Sequence variants of a minibinder against an aminoglycoside phosphotransferase domain-containing protein

The target is an aminoglycoside phosphotransferase domain-containing protein from Actinomycetes.

Target sequence: MLPMGLSMLWEKTEPEQALRERFGFDRFEAAGEWVGEVLGAVWGIEAAGCGRLVISDQNAIVWVDSDRGPLVVKWSRAQGQFDRLEASAQLLRVLDERGVPVAAPIPAFDARVRVIVDGPACELSLAVLPEVTGDWLDVEDEDAVRAAGACLAELHNALAGYEDDRLIHNDIRPRPTGVPGVPPLGGKQPVHNDFRAANILTQGPKIVAVLDFDELAWGHQVEDLAQAAIYLGTRFTNWQPTSPAVRRTFREGYETVRPLSAAEHQAFEPLLRWYEQHSGF

Starting binder sequence: SLMSLAKALIAKYYFIKENADGAKKKELMKEFREEVEEAMAEIEEYYIDLLIYLDRFKNDEEKEEYEEYIEEFEEEAKEFKEIMKELMEENA

Here is the predicted structure of the unmutated complex.
Amino acid sequence: MLPMGLSMLWEKTEPEQALRERFGFDRFEAAGEWVGEVLGAVWGIEAAGCGRLVISDQNAIVWVDSDRGPLVVKWSRAQGQFDRLEASAQLLRVLDERGVPVAAPIPAFDARVRVIVDGPACELSLAVLPEVTGDWLDVEDEDAVRAAGACLAELHNALAGYEDDRLIHNDIRPRPTGVPGVPPLGGKQPVHNDFRAANILTQGPKIVAVLDFDELAWGHQVEDLAQAAIYLGTRFTNWQPTSPAVRRTFREGYETVRPLSAAEHQAFEPLLRWYEQHSGF
Amino acid sequence: SLMSLAKALIAKYYFIKENADGAKKKELMKEFREEVEEAMAEIEEYYIDLLIYLDRFKNDEEKEEYEEYIEEFEEEAKEFKEIMKELMEENA
Repeated sequence: MLPMGLSMLWEKTEPEQALRERFGFDRFEAAGEWVGEVLGAVWGIEAAGCGRLVISDQNAIVWVDSDRGPLVVKWSRAQGQFDRLEASAQLLRVLDERGVPVAAPIPAFDARVRVIVDGPACELSLAVLPEVTGDWLDVEDEDAVRAAGACLAELHNALAGYEDDRLIHNDIRPRPTGVPGVPPLGGKQPVHNDFRAANILTQGPKIVAVLDFDELAWGHQVEDLAQAAIYLGTRFTNWQPTSPAVRRTFREGYETVRPLSAAEHQAFEPLLRWYEQHSGF
Repeated sequence: SLMSLAKALIAKYYFIKENADGAKKKELMKEFREEVEEAMAEIEEYYIDLLIYLDRFKNDEEKEEYEEYIEEFEEEAKEFKEIMKELMEENA
């Protein structure tokens, strides 16, 4: 699949030339040595080797063997994105601290989870991630579906009161406003807004990581629940609508952690219909 | 979808071109170029991040499904990039 050593994400540019011009490393081995020095100095991690480095115009991913096991080191030179990247990493750290299964970056010595360092050519925003293993959520596994519902509720509870305007951008997607049968729902909070099988990793019936918080939005928890119930079984290809039985199991799991209010109970079926009508099925 | 985003950006480009002039048009086109560059940066970040999970699958069918998605995303992203490049080259 991916070649060992240095490669380009999708460009035809010569990889060593791009590495030198964009990031200031003469060759793959120099970049690997630099990564090892940064891991040691900033994270206290002992690198054993770098097997792959994939680069693009703004970004790089390095696969590193270490005394902490296999790791992924990511960096960006896109200075305009540095604040958002830090905010994203901080969100994951907070969720991890609150018991939500997420792929949180490994904290540096000073507890930061996204660190700006001086690279040879430019400043780089850098994060260290453990490799996460698991399978996509299998909606045929009733216990896993129930666990996913509970997980969404835990995520909603963990996001209550969380505020970081660097993460909530203008949402151009239509939202369920003025939906017949939906009463006033109270206050809004951050919600995942893309909670589905492609973003949920499992080991057996256990949820081991919720991924992809890029769609984070202000919304009502029951809206996020209804959207997730419609899309839960979707992955990346071969999209299929989630069955009513799976939706019920998912909601039952959710309610074991966060019971719905009377208003939310009233809203759920109208919201399900709204999301089904506005889905890509 | 990236094609929906492309359509929205195309519509915005022509709205600026048809409804602004002079110094204001130049300012709006500069802001638009920055918006396209930001979109490209976010697309690139998303794409490279997909590679993190490439070798995690034990099931060959899930691995194949993921590989097909990565290929489809790459094609869509290249098309988006090309559309934006052509759009920006027609600004004269």

All structures and binding effects described here are inferred by computation, not measured.

1. Modelling Y53Q suggests poorer binding than that of the starting design. Tyr53, on the binder's second helix, rests against target Leu211, and glutamine reaches the same residue. Nearby contacts shift in both directions: binder Asp55 gains a hydrogen bond to target Trp63, for example, while binder Ile48 loses touch with target Leu9. A likely reason for the result is that a flexible polar amide is a poorer partner for leucine than a broad aromatic ring. The starting design is retained.

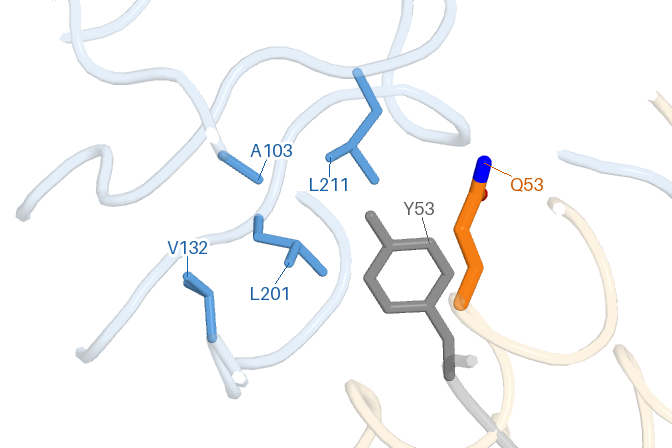
The Y53Q replacement, with the old side chain in gray, the new one in orange, and target Ala103, Val132, Leu201 and Leu211 in blue. In every panel, a dashed line is a polar contact in that particular model; a bond that most other predictions lack is treated as absent in the text.

2. For E34D, E42K and E62Q together, the prediction is improved binding relative to the starting design. On the binder's third helix, Glu62 forms a salt bridge with target Arg235 but also lies close to the negative charge of target Asp135. Gln62 gives up the salt bridge, stays against target Trp136 and Arg235, and adds a hydrogen bond to the Trp136 backbone. On the second helix, Lys42 lies against target Arg84, which the glutamate only grazes, and position 34 has no lasting contact in either form. Binder Glu38 also comes to rest on Arg84, and binder Lys58 gains a backbone hydrogen bond to Asp135. Relief of charge repulsion near Asp135 is a plausible contributor, although the effects of the replacements cannot be separated. All three are carried forward.

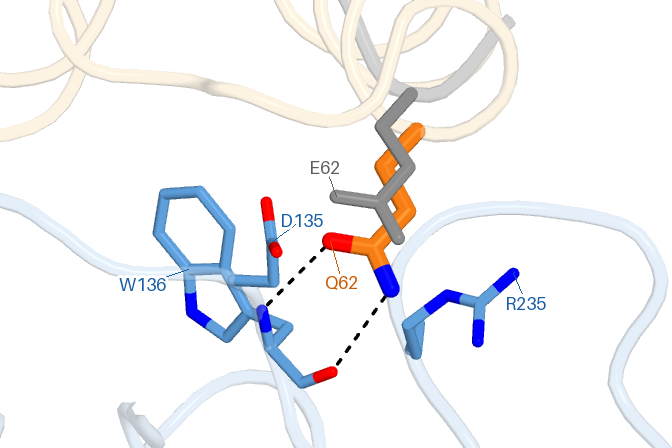
The E62Q replacement beside target Asp135, Trp136 and Arg235.

3. Versus the best design so far, the variant with K42Q, R56L and K58R is predicted to be a much weaker binder. Binder Gln42 keeps the contact with target Arg84. At the end of the second helix, Leu56 exchanges the arginine's salt bridge to target Glu131 for nonpolar contacts with target Val132, Leu201 and Leu211. It also pairs backbone to backbone with target Gly134, as does Arg58 in the following binder loop, which adds a salt bridge to target Asp135. Despite these apparent gains, binder Asp49 now sits near the like charge of target Asp214, and binder Glu38 and Glu65 lose their packing against target Arg84 and Thr237, respectively. These costs may contribute, but the contacts do not clearly explain so large a decline. The replacements are dropped.

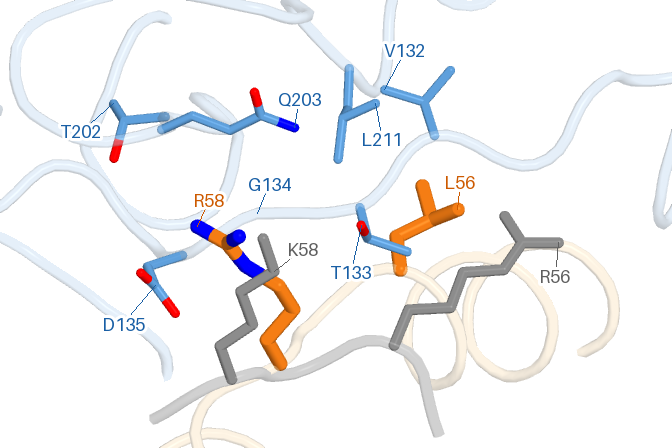
The R56L and K58R replacements with nearby target residues, including Val132, Gly134, Asp135 and Leu211.

4. The variant combining E44A, E45Y and Q62L shows far poorer predicted binding. In the best design so far, binder Glu44 hydrogen-bonds to target Ser56, Asn59 and the backbone of Asp57, while its neighbor Glu45 forms a salt bridge with target Arg84. Binder Gln62 bonds to the backbone of target Trp136. The variant cannot be placed reliably on the target, so its contacts are unknown. Removing polar interactions from both interface helices at once probably accounts for the decline, with no way to apportion it. None of the replacements is kept.

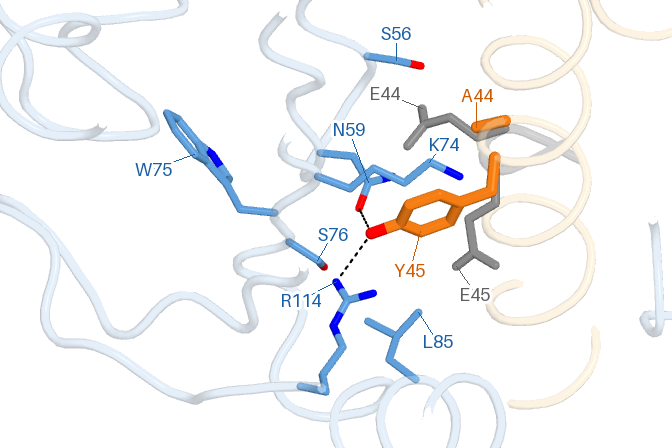
The E44A and E45Y replacements, shown with target residues including Ser56, Asn59, Lys74 and Leu85.

5. Against the target, the D49P variant is predicted to perform far worse than the best design so far. Asp49 lies within the binder's second helix and forms a salt bridge with target Lys74. No dependable bound arrangement emerges with proline in its place. Proline removes the charge and, lacking a backbone amide hydrogen, tends to distort a helix. Either effect could be responsible, and a distortion here might also displace binder Ile48 and Ile52 from the target. Asp49 is retained.

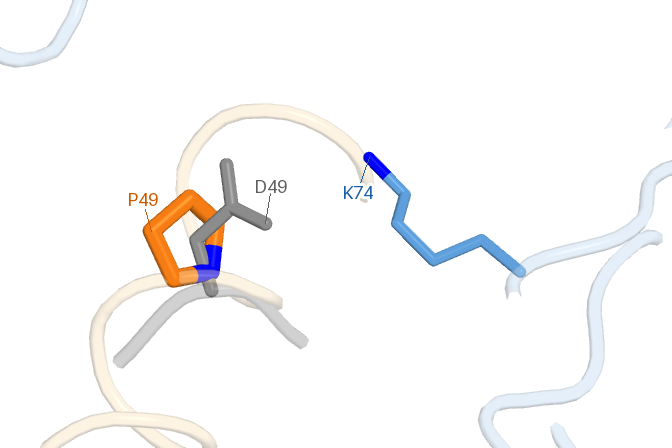
The D49P replacement and target Lys74.

6. Modelling E72V suggests essentially unchanged binding to the target. Position 72, on the binder's third helix, makes no persistent contact as either glutamate or valine. This presumably explains why exchanging a charged side chain for a nonpolar one matters so little. The replacement is not carried forward.

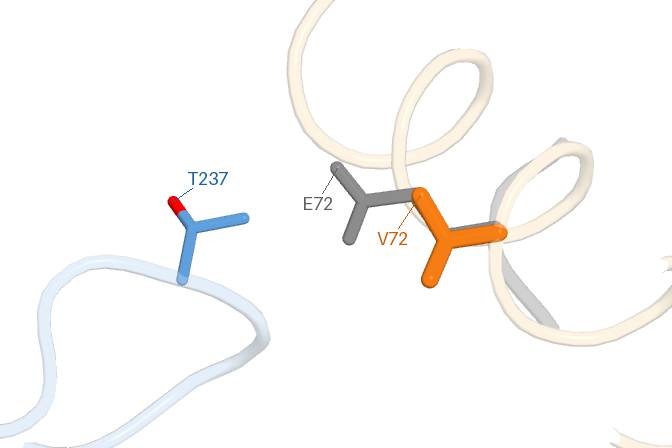
The E72V replacement, shown with target Thr237.

7. For E44I, Y46M and Y53K together, the prediction is greatly weakened binding relative to the best design so far. Binder Ile44 cannot make the glutamate's side-chain hydrogen bonds and only brushes target Ser56, Asp57 and Asn59. Binder Met46 lies against target Asp214, whereas the tyrosine has just a glancing contact with Asp212. Binder Lys53 keeps the contact with target Leu211 but loses that with Trp136, and adds a salt bridge to target Asp212 and hydrogen bonds to Asn199 and the Ala198 backbone. As in variant 3, binder Asp49 ends up near the like-charged Asp214. The new polar bonds apparently fail to offset the losses at positions 44 and 53, though no single replacement can be blamed. The variant is discarded.

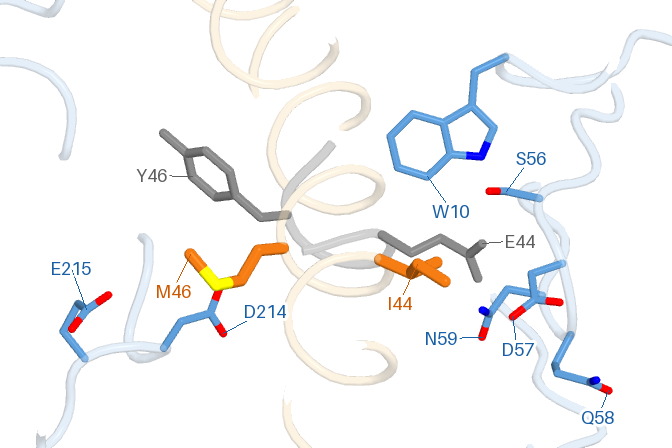
The E44I and Y46M replacements among target residues including Trp10, Ser56, Asp57, Asn59 and Asp214.

8. The variant carrying A41G, L51G and E65N shows much poorer computed binding. On the binder's second helix, Ala41 touches target Gln81, and Leu51 sits against target Leu2 and Leu9. On the third, Glu65 forms a salt bridge with target Arg235 and hydrogen bonds to Thr237 and the Phe236 backbone. All three shorter residues merely skim the target. The decline plausibly reflects this loss of reach at three separate sites, and the two glycines may also destabilize their helix. These replacements are not kept.

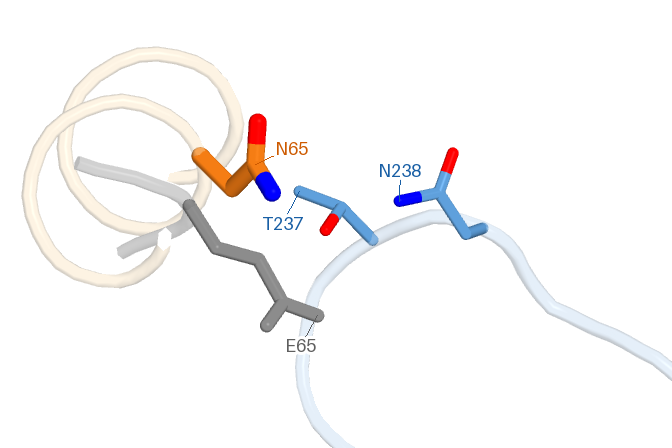
The E65N replacement near target Thr237 and Asn238, with the old binder superimposed on the new pose.

9. Against the target, the L51V variant is expected to perform on par with the best design so far. Binder Val51 preserves the contacts with target Leu2 and Leu9. Elsewhere, binder Ile48 parts from Leu9 and binder Glu65 loses some of its contact with target Phe236 and Thr237, without evident cost. A smaller aliphatic side chain therefore seems sufficient for this nonpolar patch. Since it offers no gain, Leu51 stays.

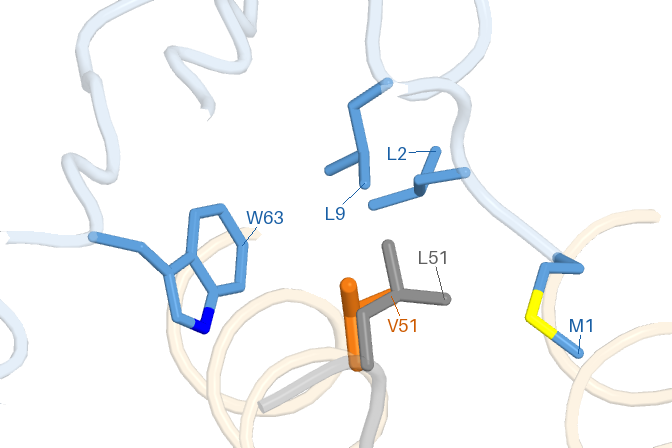
The L51V replacement with target Met1, Leu2, Leu9 and Trp63.

10. Modelling E37A, L51D and K78L together suggests far poorer binding to the target. Binder Ala37 loses only a marginal contact with target Gln81, and binder Leu78 rests on target Trp10 as the lysine does. Binder Asp51 gains a salt bridge with target Arg52 and still touches Leu2, but no longer reaches Leu9. Given the tolerance for valine, placing a carboxylate against this leucine patch is the most likely cause, although the other two replacements cannot be excluded. The best design so far is unchanged.

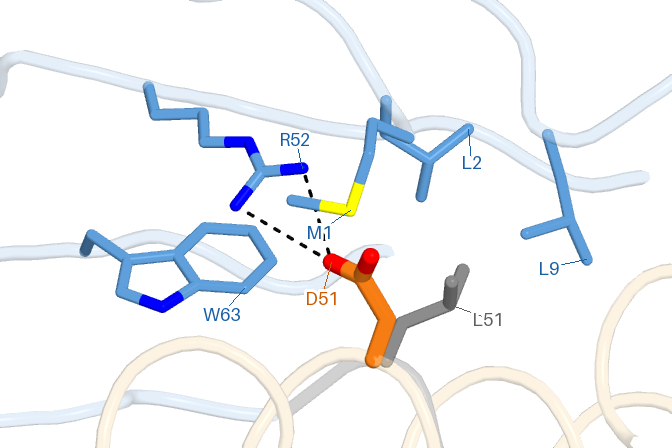
The L51D replacement with target Met1, Leu2, Leu9, Arg52 and Trp63.

11. For R56G, the prediction is improved binding relative to the best design so far. Binder Arg56 lies against target Glu131 and forms a salt bridge with it. Gly56 loses both interactions and instead makes a backbone-to-backbone hydrogen bond with target Gly134. Binder Tyr53 gains contacts with target Ala103 and Val132, and binder Lys58 with target Thr133, while binder Ile48 and Glu65 give up some of theirs. Glycine's small size and backbone freedom probably let the end of the helix settle closer to the target, seating Tyr53 more fully. The Gly134 bond alone is no guarantee of improvement, since Leu56 also makes it in variant 3. R56G is carried forward.

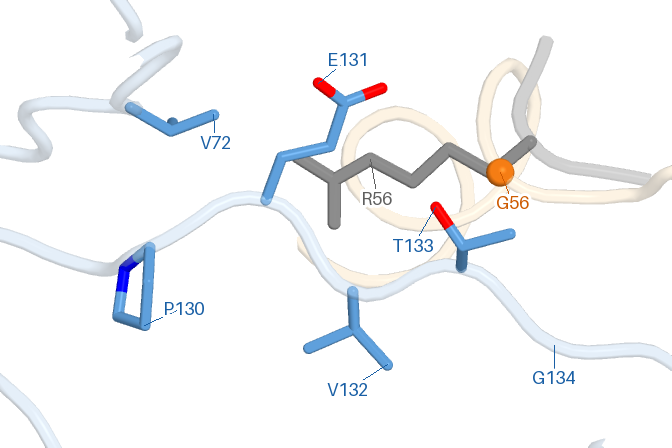
The R56G replacement beside target Val72 and the target segment from Pro130 to Gly134.

12. Versus the best design so far, which now includes Gly56, the E67A variant is predicted to be about as good a binder. Glu67, on the binder's third helix, only grazes target Met1, and alanine makes no lasting contact. The side chain appears to contribute little to the interface. The replacement is not adopted.

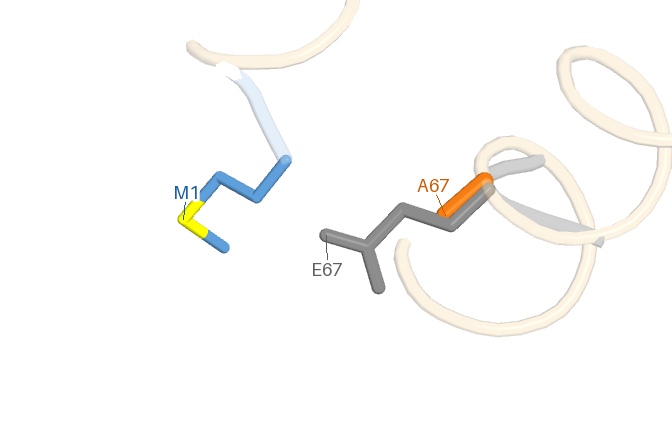
The E67A replacement and target Met1.

13. The K78R variant shows essentially unchanged predicted binding. In the best design so far, Lys78 on the binder's third helix is only in slight contact with target Trp10. Arginine lies against that tryptophan and hydrogen-bonds to its backbone. The added contacts bring no clear benefit, perhaps because ordering a long, flexible side chain and displacing water offset the gain. Lys78 is retained.

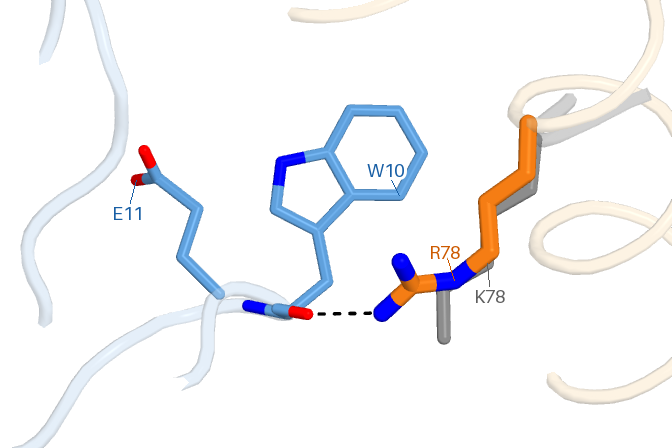
The K78R replacement next to target Trp10 and Glu11.

14. Against the target, the variant with L5I, K58I and E72G is computed to perform about as well as the best design so far. Position 5, on the binder's first helix, has no steady contact before or after, and binder Gly72 gives up only a faint contact with target Thr237. In the binder's loop, Ile58 reproduces both the lysine's packing against target Thr133 and its backbone hydrogen bond to target Asp135. This suggests that position 58 does not need a positive charge. None of the three is carried forward.

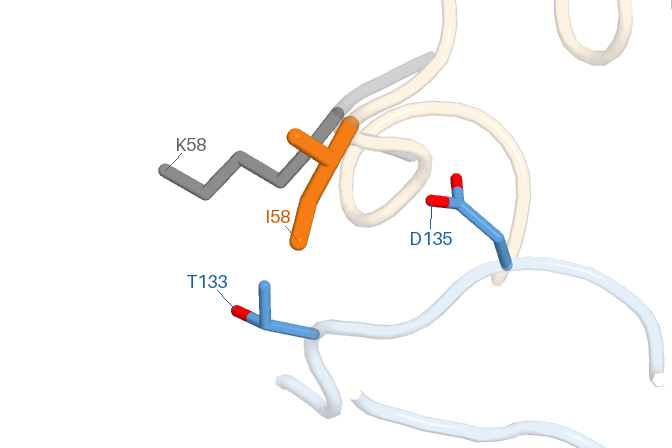
The K58I replacement beside target Thr133 and Asp135.

15. Modelling A41N suggests little or no change in binding. Binder Asn41 touches target Gln81, as alanine does, and its amide forms no new hydrogen bond to the target. The site seems to have room for the larger polar side chain without rewarding it. Ala41 is retained.

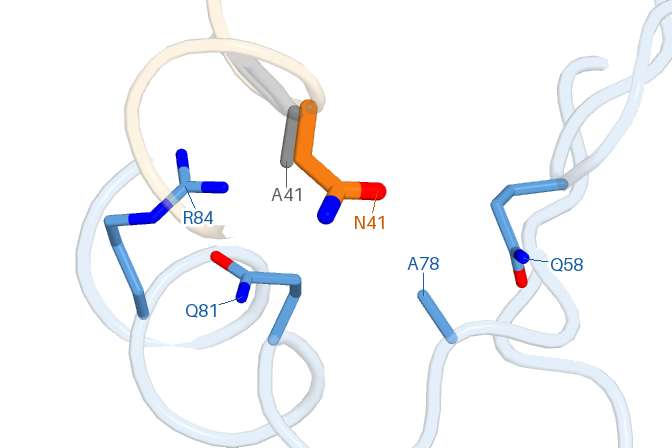
The A41N replacement with target Gln58, Ala78, Gln81 and Arg84.

The best design overall is variant 11, which differs from the starting design by E34D, E42K, R56G and E62Q. It is predicted to bind far better than the starting design, and its interface is modelled with confidence.

Final binder sequence: SLMSLAKALIAKYYFIKENADGAKKKELMKEFRDEVEEAMAKIEEYYIDLLIYLDGFKNDEQKEEYEEYIEEFEEEAKEFKEIMKELMEENA

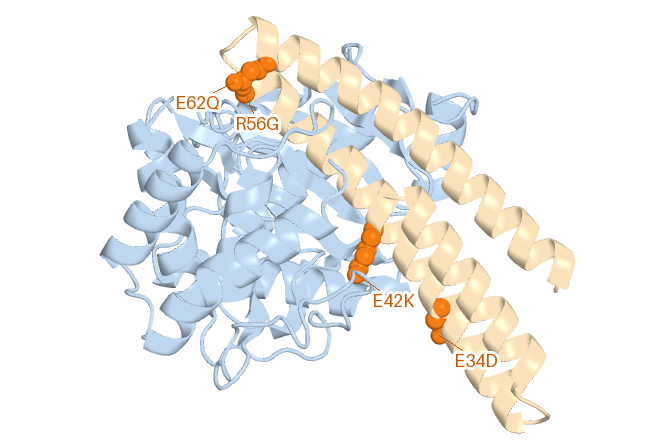
The whole final complex, with the target in pale blue, the binder in pale orange and the side chains that differ from the starting design as orange spheres.

The predictions favor a binder whose second helix presents both acidic and nonpolar side chains to this target. Binder Glu44 hydrogen-bonds to the target segment from Ser56 to Asn59, while binder Glu45, Asp49 and Asp55 pair with target Arg84, Lys74 and Arg52, respectively. Between them, binder Ile48 and Ile52 cover target Ile61. Position 51 suits an aliphatic residue, either leucine or valine, against target Leu2 and Leu9. Position 53 favors tyrosine over glutamine, and in the final design its ring lies among target Ala103, Val132, Leu201 and Leu211. The roles of Ile48, Ile52 and Asp55 are inferred from contacts alone.

At the end of that helix, glycine is favored over arginine at position 56, where the binder's backbone and the following loop bond to target Gly134 and Asp135. On the third helix, neutral, polar Gln62 belongs to a favorable combination and bonds to the backbone of target Trp136, while Glu65 supplies the salt bridge to target Arg235. The binder's aromatic residues, Tyr47 against target Trp10 and Phe57, Tyr66 and Tyr69 around target Trp136 and Phe236, extend the modelled interface but are not varied. Binder positions 5, 41, 58, 67, 72 and 78 each accept at least one alternative with no predicted gain or loss.

The predictions argue directly against proline at position 49 and glutamine at position 53. Less certainly, because the evidence comes from combined replacements, they disfavor nonpolar residues at position 44, glycine or aspartate at position 51, removal of the glutamates at positions 45 and 65, and acidic binder side chains placed close to target Asp135 or Asp214.